User: The target is an S-adenosyl-L-methionine methyltransferase: MITRLDLFIDRMVSQRACLDYAIAETAGMSGPVFELGLGNGRTYHHMKHNINGRDIYVFERAVASHPDSTPPEELTILGDVRETLPAAVERFGATASLIHADLGGHNRAKNDAFARLVSPLIEPLLAVGGMMVSSDRMYFDSLREMPLPPDAVEGRCFIYRRDA

The starting antibody Fv, numbered sequentially along each chain, is: VH: QVQLVESGGGVVQPGRSLRLSCAASGFTVSDYNIHWVRQAPGKGLEWVALIKPNGDNKYYADSVKGRFTISRDNSKNTVYLQVNTLRAEDTALYYCARTGYSPGGQRIYGLAYWGQGTLVTVSS VL: QSVLTQPPSVSAAPGQMVTISCSGSSSILEELDISWYQHLPGTAPKLLIYDNSKRPSGIPDRFSGSKSGTSVTLGITGLQTGDEADYYCGTALLRKNPGVFGGGTKLTVL

Structure prediction before any mutation:
């Protein structure tokens, strides 16, 4: 029987598998990594320990993560992503090697509407060859949706790549 | 355009085996989830098996696990379902199906493309 | 016990509206995105709705889907005799299964 714990595990396994794939695929790149949404910091902690030589900037309204998963102040961008993402375009340009987003809440329809809103704000940040990983379906003009790695459940996590 | 054609069904005795084929055209079979779905007489649709792109991950319904094997031959653009140790309850019309795209060109995980099915009858 | 439960049958007259439910635990359904399929006699199933409420190209807007709490619903307005079919909800968002369907609902157009 399918349980709430099973569904939670499916989501976490999918998220980790997609992150691991994207980390490996972008390992030759030097551009920054953007973590959109921090929460308790589980995915930030994972990326911090599996990414070498790239700064990970965290975008969040307020930091409430576990102390071991709290980013340094100089790598923390506080505010509403609808404002901080355009500002990041001005600051960084199209240099991000990897962008991860987990911005949704409980309401799936609100999550989809928000994904439609922020997709054009995220897209200009990504370098050529860079990848974007999202817990929600995104709506990019030119990024290619990638097949998922073996352990990921399709529809639970999404991967995109900028080819040009 | 996108087409899936099943074959290999037939009438067999219990305990025997068949290999079902799903020949794909208009797309590269290794780029998509390919599913097998069956419908027994008087019954609803049952999801039976899945083979994922790259990495060759395979999943089965509990009702067929250990007896059925899904596989893919990329050179022939074809997915197979080996159905072993057949039982009367395996009598069904077997469809292969593929996931689709949204109007905006993004992948969706609903089964948008279906073949017409191949009939397996298990009778003593 | 099925994850997704549908009524066995519904009926309505031509021109009327029907709804078909797909039920389950609200905490489980919150994690699932539901697709709807039409299965006309003698044909392959046809995708009507994906992601709870979205229509693929070629599906008229008289078919609609919604999801609220424990209720996932397919709506059909302007009912036609050609809509007489079996209707299934389903999801493939499962790690250890290829996917699940509801039990199906037979729509009779009277």
């Amino acid at each position: 029987m399918i349980t709430r714990l099973d569904l939670f595990i499916d989501r976490m396994v999918s998220q980790r598998a997609c992150l691991d794939y994207a980390i490996a695929e972008t390992a030759g790149m030097s551009g920054p990594v953007f973590e959109l949404g921090l929460g308790n910091g589980r995915t930030y902690h994972h990326m911090k320990h599996n990414i070498n030589g790239r700064d990970i900037y965290v975008f969040e309204r307020a930091v409430a993560s576990h102390p071991d998963s709290t980013p340094p102040e100089e790598l923390t961008i506080l505010g509403d992503v609808r404002e901080t993402l355009p500002a990041a375009v001005e600051r960084f340009g199209a240099t991000a090697s990897l962008i991860h987003a987990d911005l949704g809440g409980h309401n799936r329809a609100k999550n989809d509407a928000f994904a439609r809103l922020v997709s054009p704000l995220i897209e200009p940040l990504l370098a050529v060859g860079g990848m974007m990983v999202s817990s929600d379906r995104m709506y990019f003009d030119s990024l290619r949706e990638m097949p998922l790695p073996p352990d990921a459940v399709e529809g639970r996590c999404f991967i995109y790549r900028r080819d040009a | 355009q996108v087409q899936l054609v099943e074959s290999g069904g037939g009438v067999v005795q219990p305990g025997r085996s068949l290999r079902l084929s799903c020949a794909a055209s208009g797309f590269t079979v290794s780029d998509y989830n390919i599913h097998w779905v069956r419908q027994a007489p008087g019954k609803g649709l049952e999801w039976v098996a899945l083979i994922k792109p790259n990495g060759d991950n395979k999943y089965y319904a509990d009702s067929v696990k250990g007896r059925f094997t899904i596989s893919r031959d990329n050179s022939k653009n074809t997915v197979y379902l080996q159905v072993n140790t057949l039982r009367a309850e395996d009598t069904a019309l077997y469809y292969c199906a593929r996931t689709g795209y949204s109007p905006g060109g993004q992948r969706i995980y609903g089964l948008a493309y279906w073949g017409q099915g191949t009939l397996v009858t298990v009778s003593s | 016990q099925s994850v997704l439960t549908q009524p066995p049958s519904v009926s309505a007259a031509p021109g009327q509206m029907v709804t078909i439910s797909c039920s389950g635990s609200s905490s489980i359904l919150e994690e699932l995105d539901i697709s709807w399929y039409q299965h006309l006699p003698g044909t392959a199933p046809k995708l009507l709705i994906y992601d709870n409420s979205k229509r693929p190209s070629g599906i008229p807007d008289r078919f609609s889907g919604s999801k609220s709490g424990t209720s996932v619903t397919l709506g059909i307005t302007g009912l036609q005799t050609g809509d007489e079919a079996d209707y299934y909800c389903g999801t493939a968002l499962l790690r250890k299964n290829p996917g699940v369907f509801g039990g199906g609902t037979k729509l009779t157009v009277l």

Where do they meet?

Expert: The site combines target helices carrying Leu7, Asp10, Arg11 and Arg108 with loops carrying Ile2, Arg137 and much of Glu145 to Arg156. All structures and effects here are computed, not measured in experiments.

User: If VH K52R and VL L93P were the only differences from the start, would binding remain the same?

Expert: No, it is predicted to decrease. VH Lys52 originally hydrogen-bonds to the target's Ala152 backbone, and VL Leu93 rests against target Gly155. The mutant has no reliable pose to explain the decline.

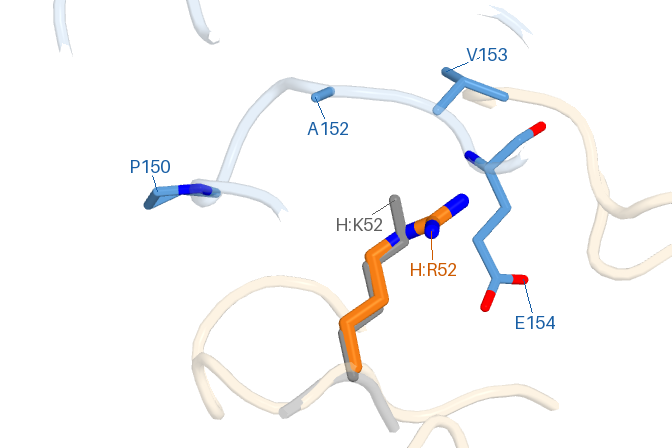
VH K52R near target Ala152 and Glu154, with the old side chain gray, the new orange and target residues blue. Here and below, any dashes link polar atoms that lie close in one sampled model; the text follows the consensus of the predictions, so the two can differ.

User: Tell me if VL L32W with VL L93N compromises binding.

Expert: Yes, predicted binding suffers. Leu32 grazes target Leu7 and Arg156, so tryptophan might crowd them, while asparagine makes position 93 polar. Without a dependable pose, these are guesses.

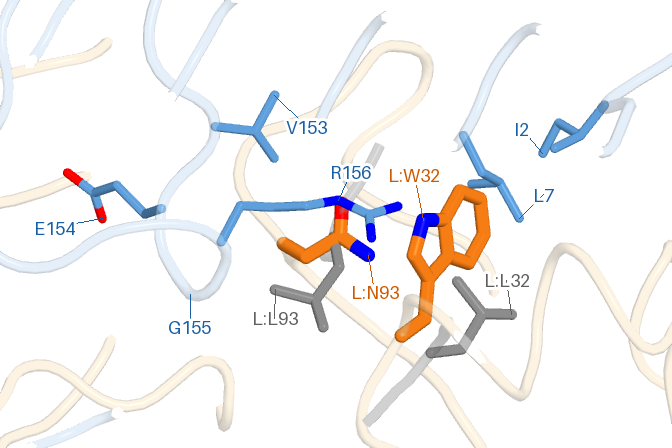
VL L32W and L93N, overlaid on the earlier pose, near target Leu7, Gly155 and Arg156.

User: Are VH R107F and VL L94G likely to make the binder stickier?

Expert: Yes, likely much stickier, and this mutant becomes the incumbent. In CDR-H3, Phe107 keeps arginine's backbone hydrogen bonds to target Arg137 and Glu145 and adds packing against Glu145, Met146 and Pro147, a partly nonpolar surface that plausibly suits a ring. Gly94 gives up leucine's contact with target Ile2. Either substitution could contribute.

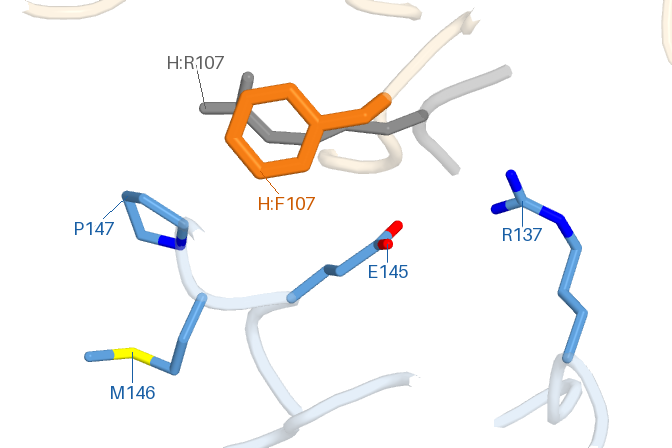
VH R107F beside target Arg137, Glu145, Met146 and Pro147.

User: Would binding stay the same with VL L29I and VL L93P added?

Expert: No, it is expected to fall. Neither residue at 29 steadily touches the target. Leu93 now lies against target Ile2, whereas proline only brushes Val153. VL Lys96 also loses its salt bridge to target Asp6.

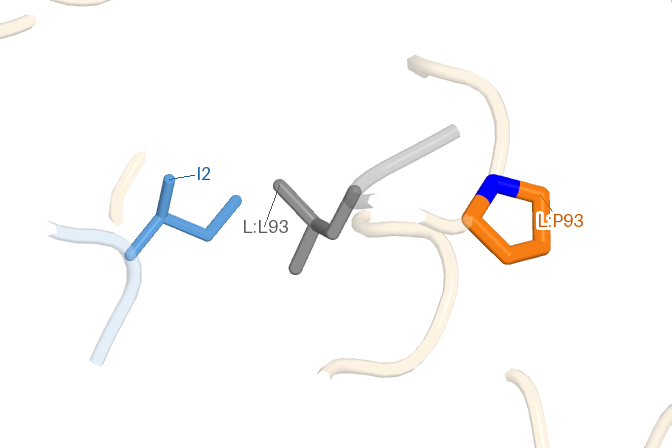
VL L93P near target Ile2.

User: Do VH K52R and VH P53A compromise binding?

Expert: No, predicted binding is about unchanged, so the incumbent stays. Arg52 preserves lysine's bond to target Ala152 and its salt bridge to Glu154, adding a hydrogen bond to the Pro150 backbone. Position 53 makes no steady contact either way.

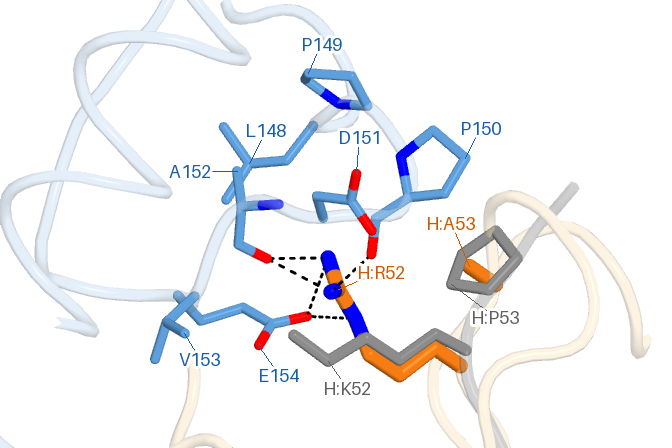
VH K52R and P53A beside target Pro150, Ala152 and Glu154.

User: Should VH K52F with VL D33E make it stickier?

Expert: No, likely far less sticky, and no trustworthy pose emerges. Phenylalanine cannot reproduce Lys52's salt bridge to target Glu154. Glutamate keeps the charge that pairs Asp33 with target Arg108, but its extra length may fit poorly.

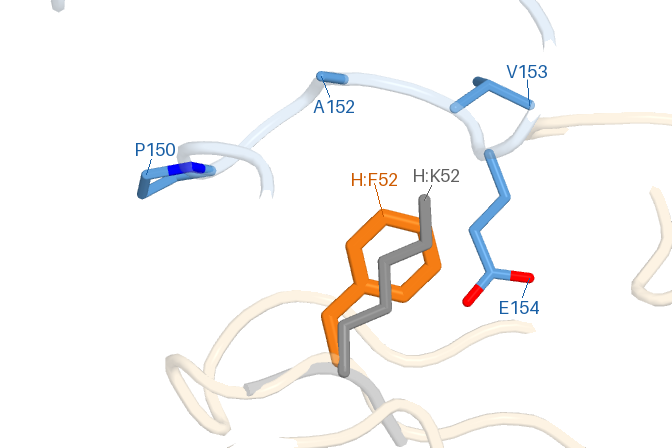
VH K52F near target Ala152 and Glu154.

User: If only VH N33D and VH N57D changed, would binding hold steady?

Expert: No, it is predicted to drop sharply. Asn33 hydrogen-bonds to target Glu154, and Asn57 to the Pro150 backbone. The mutant's placement is uncertain, but aspartates lack those amide donors and may be repelled by this acidic loop.

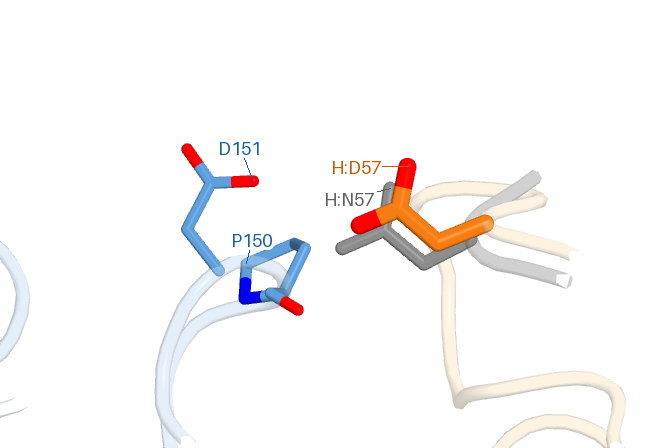
VH N57D, overlaid on the earlier pose, near target Pro150 and Asp151.

User: Tell me whether VH N57D with VH F107R harms binding.

Expert: Yes, severely, in the predictions. Asp57 trades the hydrogen bond to target Pro150 for one to the Asp151 backbone, bringing like charges together. Arg107 keeps its backbone bonds but loses the packing on target Met146 and Pro147. Both changes may cost something.

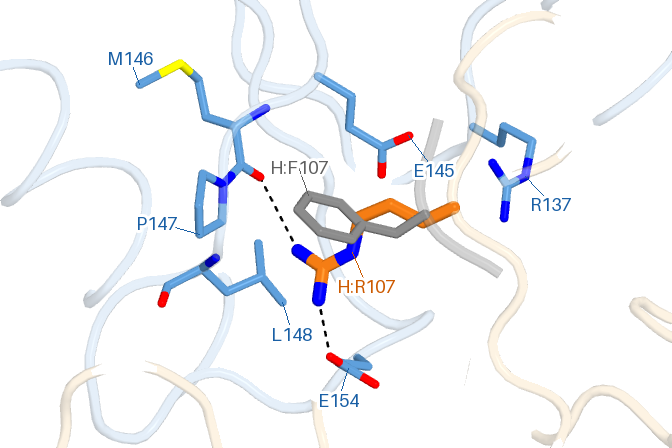
VH F107R beside target Glu145, Met146 and Pro147.

User: Are VL E31R and VL L93I likely to add stickiness?

Expert: No, the mutant is likely far less sticky and has no credible pose. Glu31 lies against target Leu7, with its backbone bonded to Arg108, so arginine would bring positive charge into an already basic patch. Isoleucine might also disturb Leu93's fit against target Ile2.

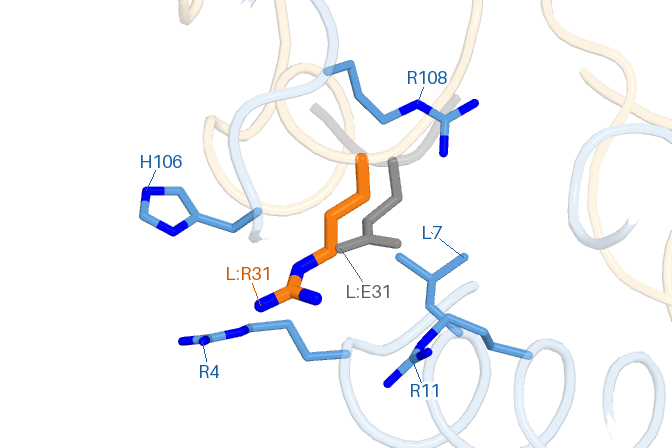
VL E31R near target Leu7, Arg11 and Arg108.

User: Would VH I34M, K52R and Q106N leave binding the same?

Expert: No, computed binding decreases. Position 34 has no steady contact, and Arg52 keeps lysine's partners. The shorter Asn106 loses glutamine's hydrogen bond to target Arg137, suggesting that reach matters, though the VL Lys96 bridge to target Asp6 disappears too.

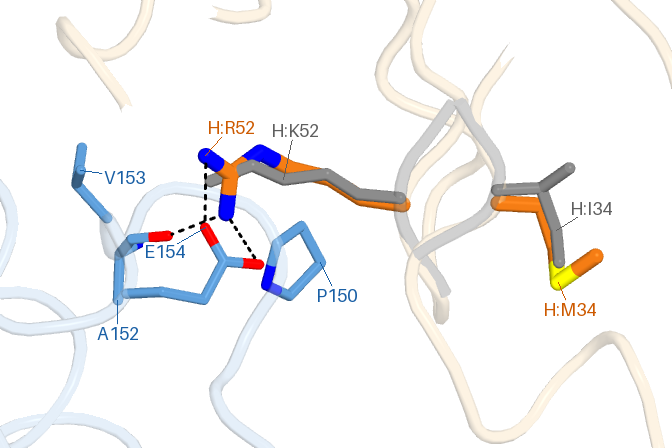
VH K52R and I34M, with target Ala152 and Glu154.

User: Is binding compromised by VH Y101H, VL D51N and VL K96M?

Expert: Yes, it is predicted to weaken greatly. Tyr101 has no steady contact, but Asp51 and Lys96 form salt bridges to target Arg137 and Asp6. Neutralizing both is a plausible cause, although the mutant's pose is unresolved.

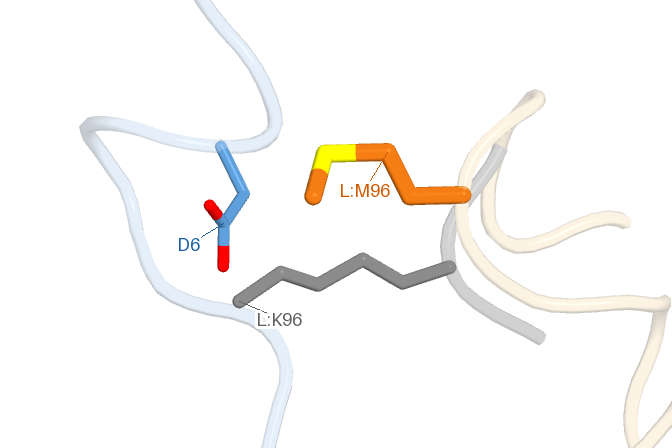
VL K96M near target Asp6.

User: Might VH Y101I and VL A92P make it stickier?

Expert: Yes, likely stickier, making this the new incumbent. Neither position steadily touches the target before or after, and VH Gln106 even loses its hydrogen bond to target Arg137. The contacts do not explain the gain; a change in loop shape might.

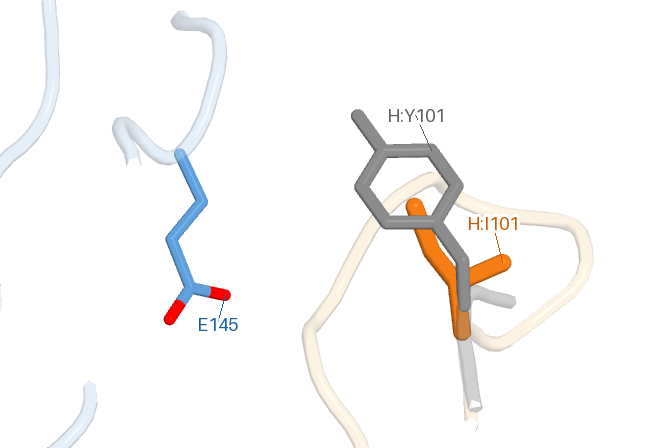
VH Y101I with target Glu145.

User: With VH I34T, VH K52R and VL L93P as the only differences, would binding remain the same?

Expert: No, it is predicted to increase, so this becomes the incumbent. Position 34 still has no steady contact. Arg52 loses the bond to target Ala152 but packs against Glu154 while keeping that salt bridge. Where Leu93 only skims target Val153, Pro93 packs against Glu154 and its backbone bonds to Arg156. K52R and L93P fare worse together on the starting design, so context seems to matter, perhaps including the neighboring VL Pro92 and Gly94.

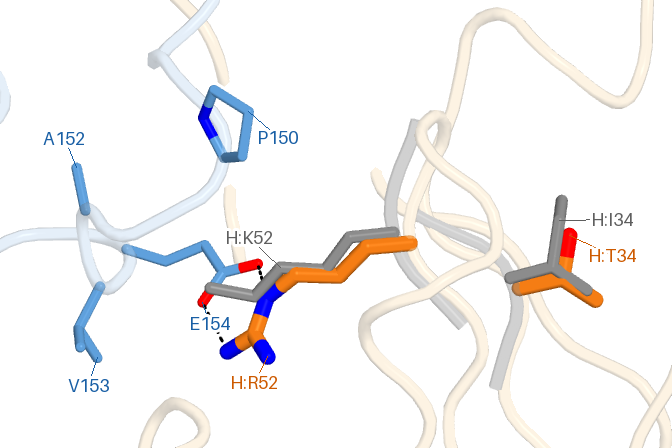
VH K52R and I34T, with target Ala152 and Glu154.

User: Tell me if VL I28V and VL G94L compromise binding.

Expert: Yes, modelled binding weakens. Val28 still contacts target Ile2, as isoleucine does. Gly94 lightly touches target Asp10, Val153 and Arg156, whereas Leu94 packs against Ile2, and VL Lys54 stops packing against target Tyr139. Glycine may let CDR-L3 settle better, but its effect is not isolated.

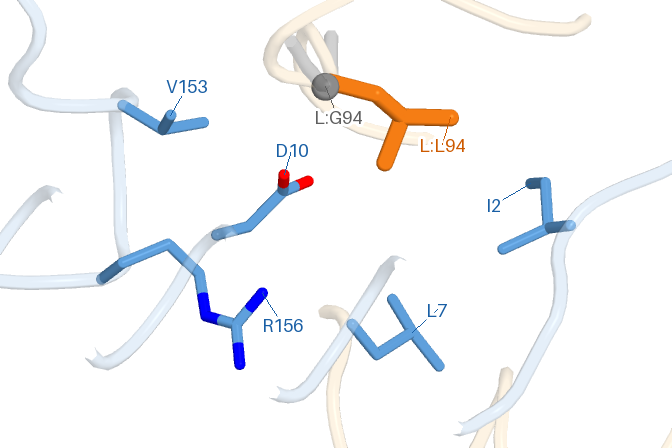
VL G94L near target Ile2, Asp10, Val153 and Arg156.

User: Are VH N54M, VL I28V and VL P93D likely to make it stickier?

Expert: No, likely much less sticky. Met54 extends asparagine's contact with target Pro150 to Tyr21 and Pro147 through Pro149, and Val28 stays against Ile2. However, Asp93 loses proline's contacts with target Glu154 and Arg156, and packing on Arg4, Leu7 and Arg137 thins. Those losses may outweigh methionine's wider reach.

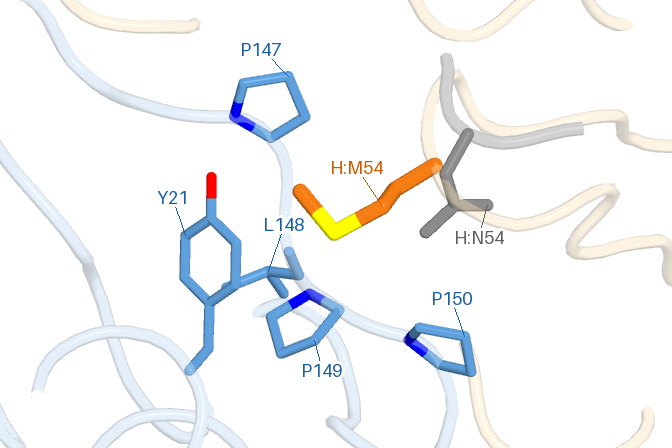
VH N54M near target Tyr21 and Pro147 to Pro150, with the old binder overlaid on the new pose.

User: Which design is best overall?

Expert: The incumbent, carrying VH I34T, K52R, Y101I and R107F with VL A92P, L93P and L94G. It has a confidently modelled interface and is predicted to bind far better than the start: VH: QVQLVESGGGVVQPGRSLRLSCAASGFTVSDYNTHWVRQAPGKGLEWVALIRPNGDNKYYADSVKGRFTISRDNSKNTVYLQVNTLRAEDTALYYCARTGISPGGQFIYGLAYWGQGTLVTVSS VL: QSVLTQPPSVSAAPGQMVTISCSGSSSILEELDISWYQHLPGTAPKLLIYDNSKRPSGIPDRFSGSKSGTSVTLGITGLQTGDEADYYCGTPPGRKNPGVFGGGTKLTVL

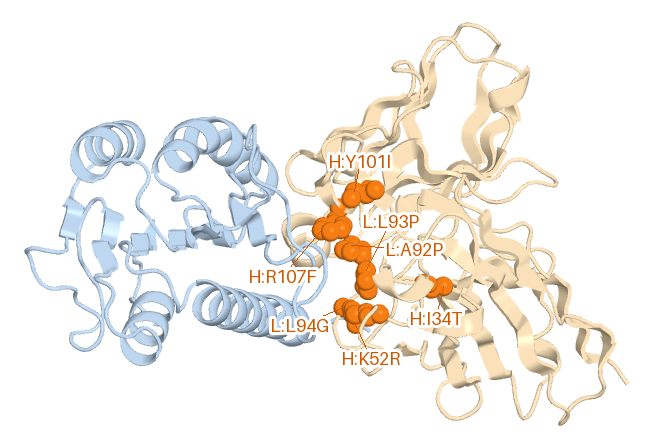
The final complex, with the target pale blue, the binder pale orange and changed side chains as orange spheres.

User: What does this target want from a binder?

Expert: The predictions favor aromatic VH Phe107 against target Met146 and Pro147, and the reach of VH Gln106 toward Arg137. The target's acidic Pro150 to Glu154 stretch suits a positive residue at VH 52 and neutral amides at VH 33 and 57. On VL, they favor acidic Glu31, Asp33 and Asp51 facing target Arg11, Arg108 and Arg137, and Lys96 facing Asp6. VL Ile28 and Leu32 cover nonpolar target Ile2 and Leu7, while VL Pro93 is favored only in the design with Pro92 and Gly94.

The predictions disfavor acids at VH 33 and 57 or VL 93, arginine at VL 31, and removing salt-bridging charges. Since every mutant combines substitutions, each preference is an inference.